Our target was the sigma-B regulator RsbR from Streptomyces sp. e14, or possibly one domain of it. The site spanned helical stretches and an adjoining loop, with arginines beside a hydrophobic patch.

Here is the target sequence: MAQGARCAILDVTGVPSADPPAVRQLLRTVAAVRLTGTECVVCGIRPAVAQAVVRLGLDPGTVVTRTSLDDALAYALRRLSSGAGER

We started from this antibody Fv: VH: EVQLVESGGGLVQPGGSLRLSCAASGFTFSDYSMHWVRQAPGKGLEWVASIQLILGPKYYADSVKGRFTISADTSKNTAYLQMNSLRAEDTAVYYCARLDFEPDDDDFDYWGQGTLVTVSS VL: DIQMTQSPSSLSASVGDRVTITCRASQSISDFLAWYQQKPGKAPKLLIYSASSLQSGVPSRFSGSRSGTDFTLTISSLQPEDFATYYCQQYYSPTRTFGQGTKVEIK

Here is the predicted structure of the unmutated complex.
């Protein structure tokens, strides 16, 4: 239920490698989503991808992450519920 | 060809300020992190600060937190280090660098030539 | 911040010698350690990343290894161009840190 808050989920469970071009593209996608005023949650990040994010100069907490799509959906629904104010 | 060129170094009194610039070319500037690394005369390397340009977060060494500010202007492909409340121990050659090391990439560190900052009465 | 304790601070060696330099991390950093070479008046140059991977163009006489939080750079047969200062750097954290350096000098 979207009550004026917006949240997008990027599911990367199928990404098989942590090569730098792929990780940069993930980060660019997060940046583009944020520019629309939308919160971005990433799910399905393997440990190797999380470490590649750090090697590119970010701490892991810079991006909200969840282990699975189900957990990301739960987070998004909680954010939409608690953010029911005007946007 | 990747190039990084520092400028803005000079002589300044304790408590003073300087702004360093790092002009970048030969790569997509906004895709990377830019780093400042300094080296006091006759001493080792000390990492100072970084800015990750895709998402924008900034990080600082404890020795400079609250005094130095890293920034960037992506329209000019330039990173900056604003240095305030300078102390004698900030005297160093300041390098800007792109420090990306990945197993599946042609890993390359790129460094500028360095710019000297001298903090002295 | 993660501290990197590098030793020795200097050593003297002859051409052909095996040289070993060590770094110890104050916590686990996995394999996220780099080794740099720096010659006087020049910027540092990457030799090894991921603890043991040789950067392109670096001679095979350079090697790196890890045992827990202890990291070693080895030069198997020192050459005249290898007289320089060597630094380790951890990149496990965005707040990167260097060891204090090891100067390798002509004996």

All the structures and binding effects that follow were predicted by computer, not measured. HC and LC mark the antibody's heavy and light chains, each numbered sequentially; residues without a prefix are the target's.

At the outset, CDR-H1 faced R24 and R28, CDR-H2 covered the patch from L27 to L58, and CDR-H3 and the light chain gathered around R55. Each variant was built on the best design at that point, which we'll call the parent.

## Variant 1: HC 32

Set against the parent, HC Y32→L was predicted to bind far more weakly. The tyrosine, in CDR-H1, had rested against R24; with leucine, the complex could not be modelled reliably. Arginines often lie well against aromatic rings, so the missing flat face was a plausible cause.

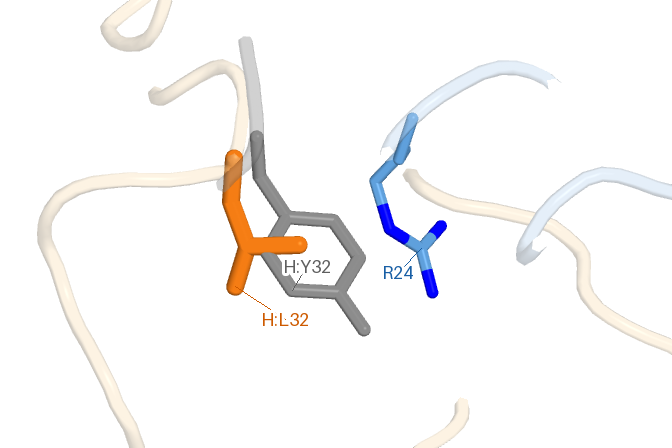
HC Y32→L beside target R24, with the old side chain gray, the new one orange and the target's residues blue. Only one of the repeated predictions is pictured each time, with dashes for its possible hydrogen bonds; some don't hold up in repeat predictions, and the text doesn't count them.

## Variant 2: HC 55, HC 59 and LC 91

HC L55→K, HC Y59→F and LC Y91→R brought a large predicted loss of affinity, with no dependable pose. HC L55 had nestled among V30, A31, L58 and T62, HC Y59 had hydrogen-bonded to D59, and LC Y91 had leaned on R55. Charge in a greasy patch, a missing hydroxyl, or arginine facing arginine could each have hurt.

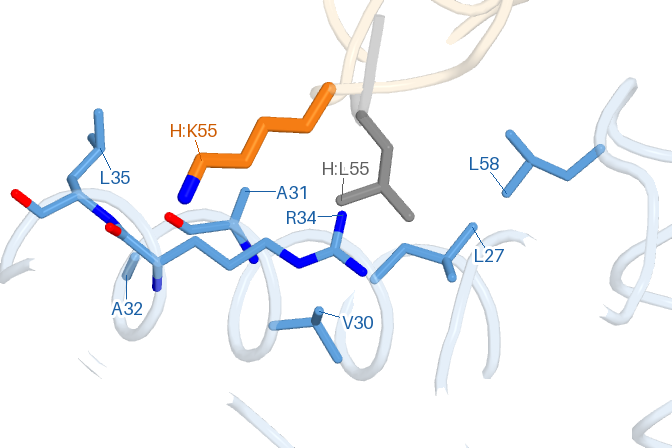
HC L55→K laid onto the parent's pose, near target L27, V30, A31 and L58.

## Variant 3: HC 100

HC D100→W was flagged as a likely loss of affinity. This CDR-H3 aspartate had formed a salt bridge with R24 and touched L56. Tryptophan kept the L56 contact but lost the bridge, suggesting that a large hydrophobic surface could not replace a well-placed negative charge.

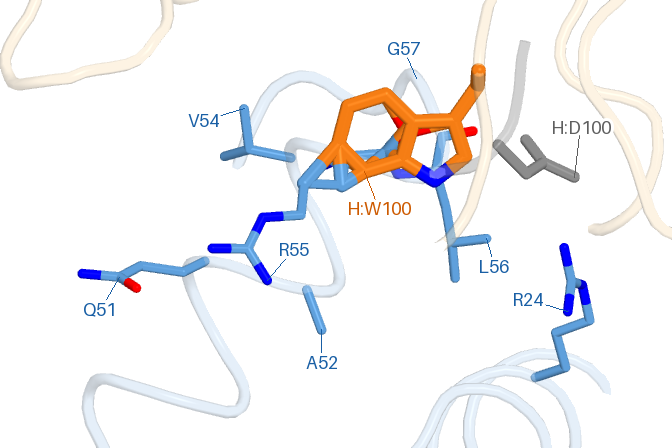
HC D100→W with target R24, R55 and L56.

## Variant 4: HC 55, HC 102 and LC 32

After HC L55→V, HC E102→D and LC F32→Y, predicted binding deteriorated sharply, and the antibody's placement became uncertain. In the parent, HC L55 had sat in the hydrophobic patch, HC E102 had touched P20 and salt-bridged R55, and LC F32 had met Q51 and R55. The two shortened side chains may have fallen short of their partners, though neither was tested alone.

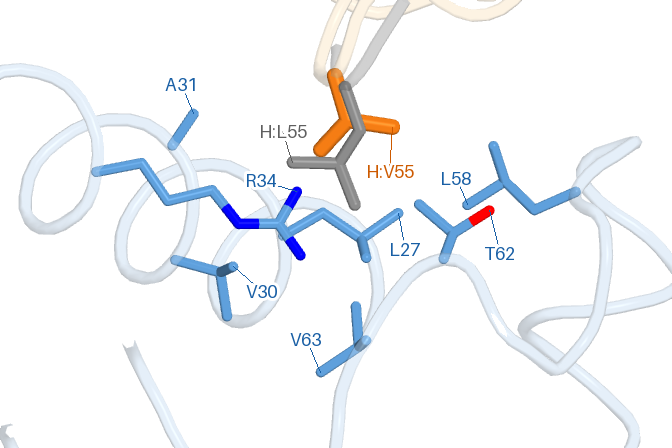
HC L55→V among target L27, V30, A31 and L58.

## Variant 5: HC 59, LC 93 and LC 96

The bottom line on HC Y59→I, LC S93→P and LC R96→K was much poorer predicted binding. No trustworthy complex emerged. Isoleucine could not reproduce the tyrosine's side-chain hydrogen bonding at D59, and lysine might not have reached the R55 backbone as LC R96 had. LC S93 had no lasting contact, but proline could have reshaped CDR-L3.

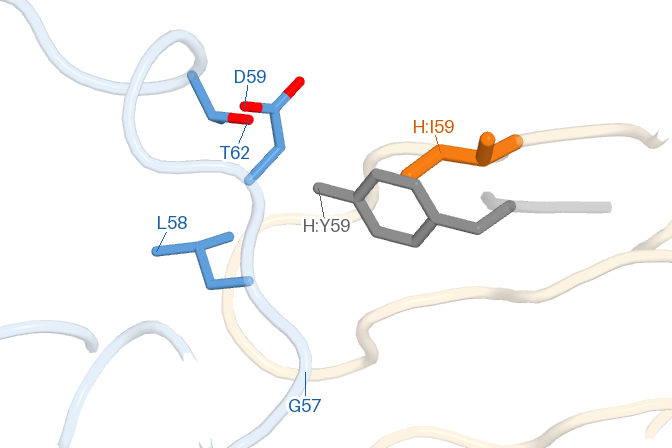
HC Y59→I near target G57, L58, D59 and T62.

## Variant 6: HC 55, HC 99 and LC 93

Compared with the parent, the variant with HC L55→F, HC L99→Q and LC S93→K was computed to be far inferior, and its pose was unresolved. HC L99 had only grazed R55, and LC S93 had held nothing consistently. A ring may have crowded the patch that HC L55 had fitted, but the blame could not be assigned.

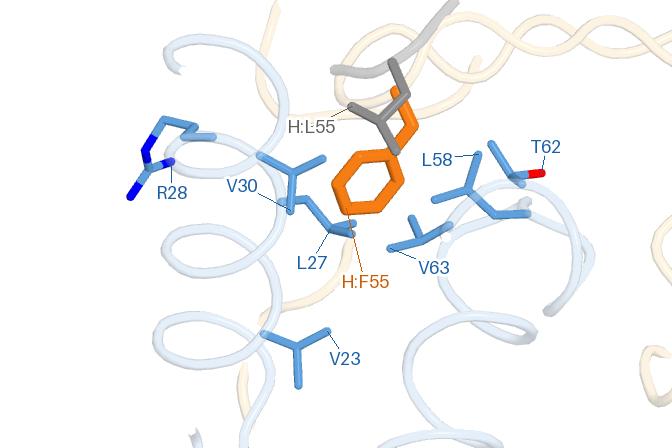
HC L55→F laid onto the parent's pose, near target L27, V30, L58 and T62.

## Variant 7: HC 33, LC 93 and LC 94

HC S33→T, LC S93→K and LC P94→A gave a predicted gain in affinity, and this variant became the parent. Threonine preserved the serine's hydrogen bond to the L56 backbone, while the lysine just brushed D59. LC P94 had lain against L58 and D59; alanine stayed against L58 and hydrogen-bonded to D59 through its backbone. Unlike proline, alanine has an amide hydrogen to donate, an appealing explanation, although the changes were never separated.

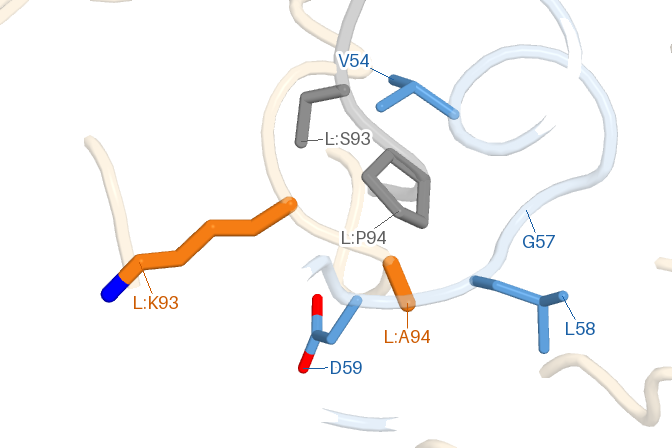
LC P94→A and LC S93→K near target G57, L58 and D59.

## Variant 8: LC 32

LC F32→Y registered as having little likely effect on affinity, so the parent stayed. In the new parent, this CDR-L1 ring lay against Q51 and V54, and tyrosine did the same. Its hydroxyl apparently found neither a partner nor an obstacle.

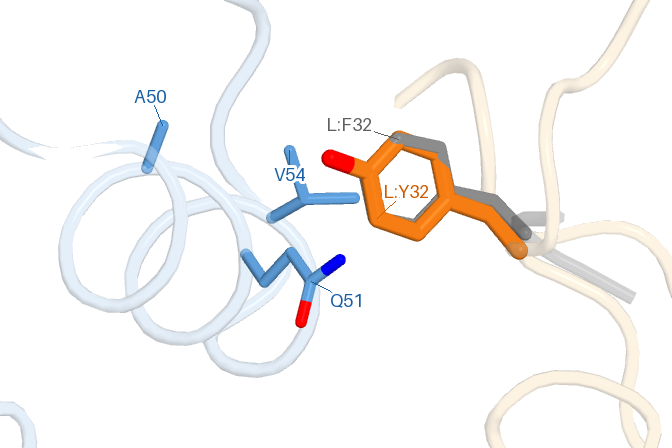
LC F32→Y beside target A50, Q51 and V54.

## Variant 9: HC 33, HC 55 and LC 94

With HC T33→S, HC L55→V and LC A94→G, predicted binding weakened. Serine kept the bond to the L56 backbone. Valine still reached L27 and L58 but lost V30 and A31, and glycine gave up the D59 hydrogen bond, merely skimming that loop. Elsewhere, HC Q52 gained contact with G57 and a bond to the L56 backbone, while HC D100 lost its bridge to R24. The smaller residues seemed to leave a looser fit overall.

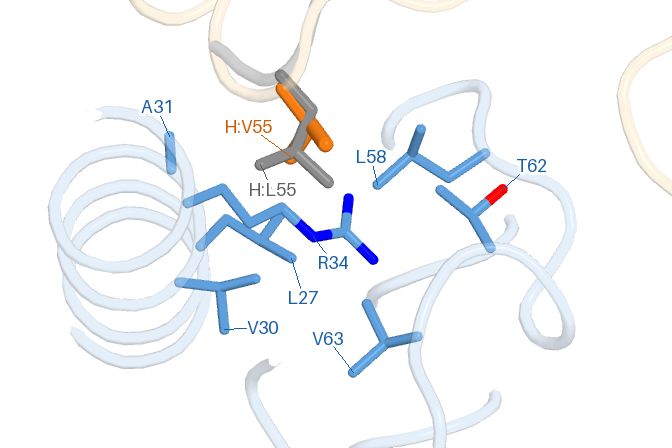
HC L55→V with target L27, V30, A31 and L58.

## Variant 10: LC 91

For LC Y91→F, the verdict was improved predicted binding, and the change was carried into a new parent. The CDR-L3 tyrosine had rested on R55; phenylalanine kept that contact and added V54. Dropping the hydroxyl probably let the ring settle closer to the nonpolar valine.

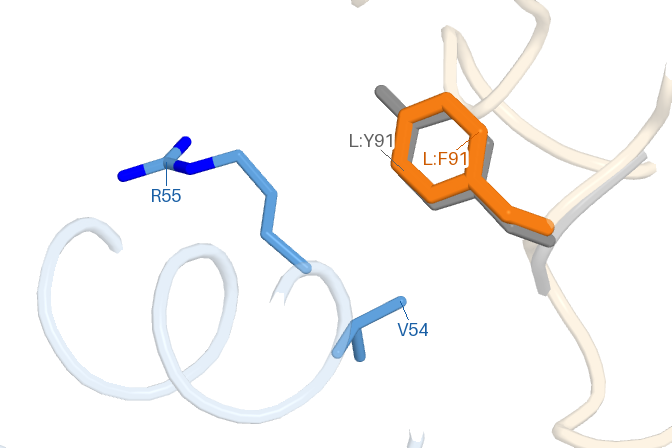
LC Y91→F beside target V54 and R55.

## Variant 11: HC 54

Next to the parent, HC I54→F was predicted to be a far weaker binder. The CDR-H2 isoleucine had tucked against R24, L27 and R28, and with phenylalanine no convincing arrangement was found. A broad, rigid ring was presumably the wrong shape for that stretch of helix.

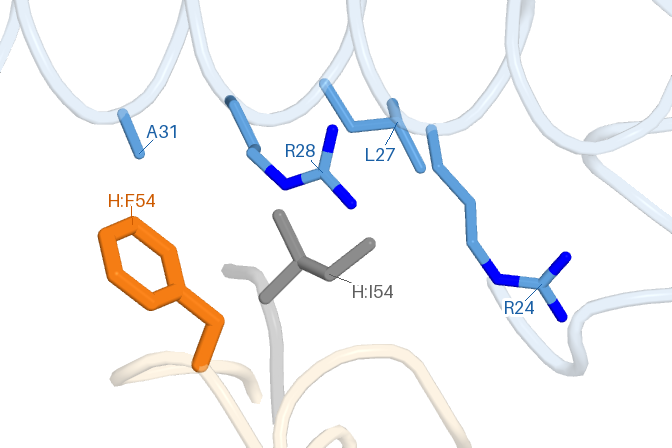
HC I54→F laid onto the parent's pose, near target R24, L27, R28 and A31.

## Variant 12: HC 57, LC 32 and LC 92

HC P57→S, LC F32→Y and LC Y92→G left predicted affinity about level, and none was kept. Serine only brushed L58 and T62, where proline had pressed on L58, but LC A94 picked up contact with L58. The ring at LC 32 stayed against Q51 and V54, and LC 92 was marginal to V54 either way. These positions appeared forgiving, unless their effects cancelled.

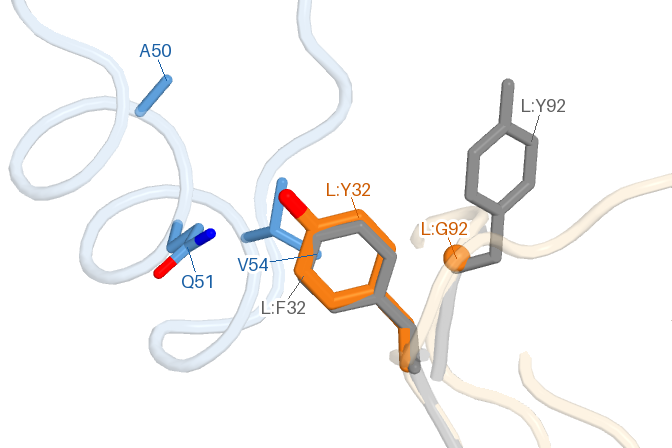
LC F32→Y and LC Y92→G near target A50, Q51 and V54.

## Variant 13: HC 32, HC 33 and HC 103

HC Y32→Q, HC T33→H and HC P103→L were flagged for a large predicted drop in affinity. Glutamine let go of R24, histidine traded the L56 backbone bond for contact with G57, and leucine hardly reached R55, where proline had sat.

The losses spread: HC D31 no longer lay against R24, HC D100 left L56, and HC F101 lost its backbone hydrogen bond to R55. LC F32 gained contact with R55, but both CDR-H1 and CDR-H3 seemed to have loosened.

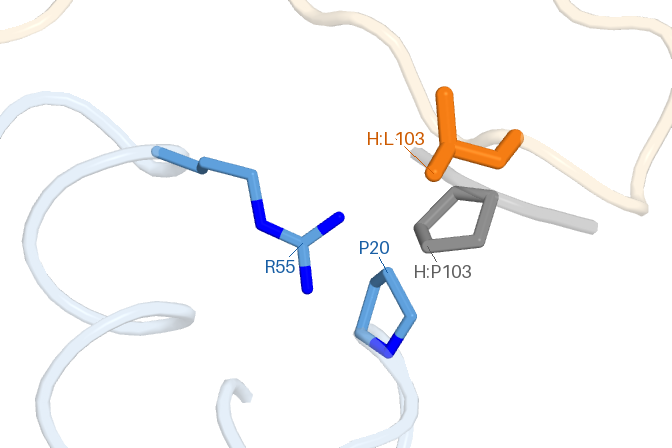
HC P103→L near target P20 and R55.

## Variant 14: LC 91

After LC F91→P, modelled binding declined. The ring had covered V54 and R55, whereas proline only grazed V54. HC F101 and LC R96 both lost their hydrogen bonds to R55, and a new salt bridge from LC D31 to R55 apparently did not compensate. The ring may have helped position that arginine for its neighbours.

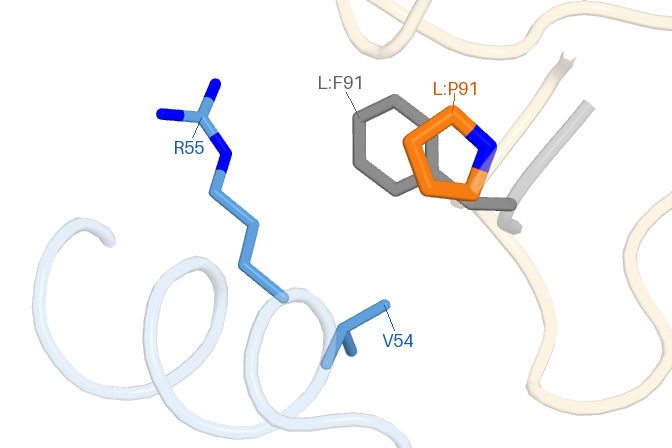
LC F91→P beside target V54 and R55.

## Variant 15: LC 91

LC F91→L came down to poorer predicted binding. Leucine lost the ring's contact with R55 and scarcely met V54, and HC F101 no longer lay against R55. Being hydrophobic was apparently not enough here without the reach and flat face of an aromatic ring.

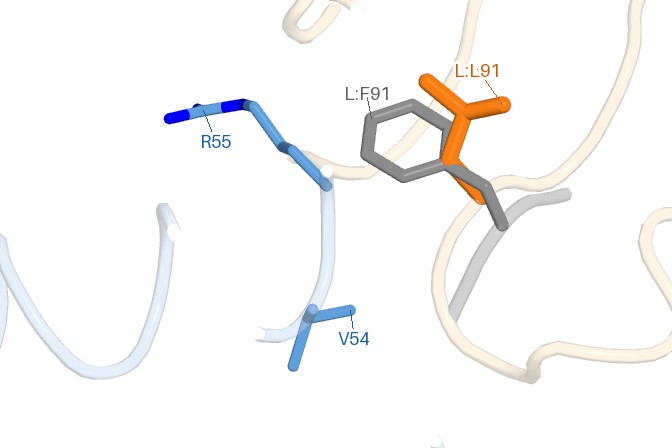
LC F91→L beside target V54 and R55.

## The best design and the target's preferences

Variant 10 was the best design, carrying HC S33→T, LC Y91→F, LC S93→K and LC P94→A. It was predicted to bind far better than the starting antibody, with a moderately confident interface.

Its sequence was: VH: EVQLVESGGGLVQPGGSLRLSCAASGFTFSDYTMHWVRQAPGKGLEWVASIQLILGPKYYADSVKGRFTISADTSKNTAYLQMNSLRAEDTAVYYCARLDFEPDDDDFDYWGQGTLVTVSS VL: DIQMTQSPSSLSASVGDRVTITCRASQSISDFLAWYQQKPGKAPKLLIYSASSLQSGVPSRFSGSRSGTDFTLTISSLQPEDFATYYCQQFYKATRTFGQGTKVEIK

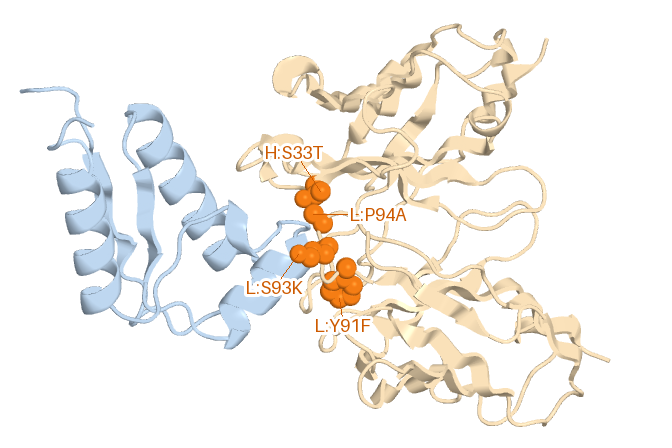
The whole final complex, with the target pale blue, the binder pale orange and the side chains that differ from the start as orange spheres.

So what did this target want? Around R24 and R28, the predictions favored acids and an aromatic ring: HC D31 bridged to R28, HC D100 and HC E102 to R24, and HC Y32 lay alongside R24. On the hydrophobic patch they favored medium-sized aliphatic residues, HC I54 and HC L55. Every replacement there fared worse, though HC L55 was only changed in combination.

At V54 and R55, they favored phenylalanine at LC 91, with HC F101 and LC R96 hydrogen-bonding to R55, while LC 32 accepted either ring tried. From L56 to D59, the best model used hydrogen bonds from a small hydroxyl residue at HC 33, tyrosine at HC 59 and the backbone of alanine at LC 94.

The predictions argued against losing the rings at HC 32 and LC 91, trading the charge at HC 100 for bulk, or forcing a ring into HC 54.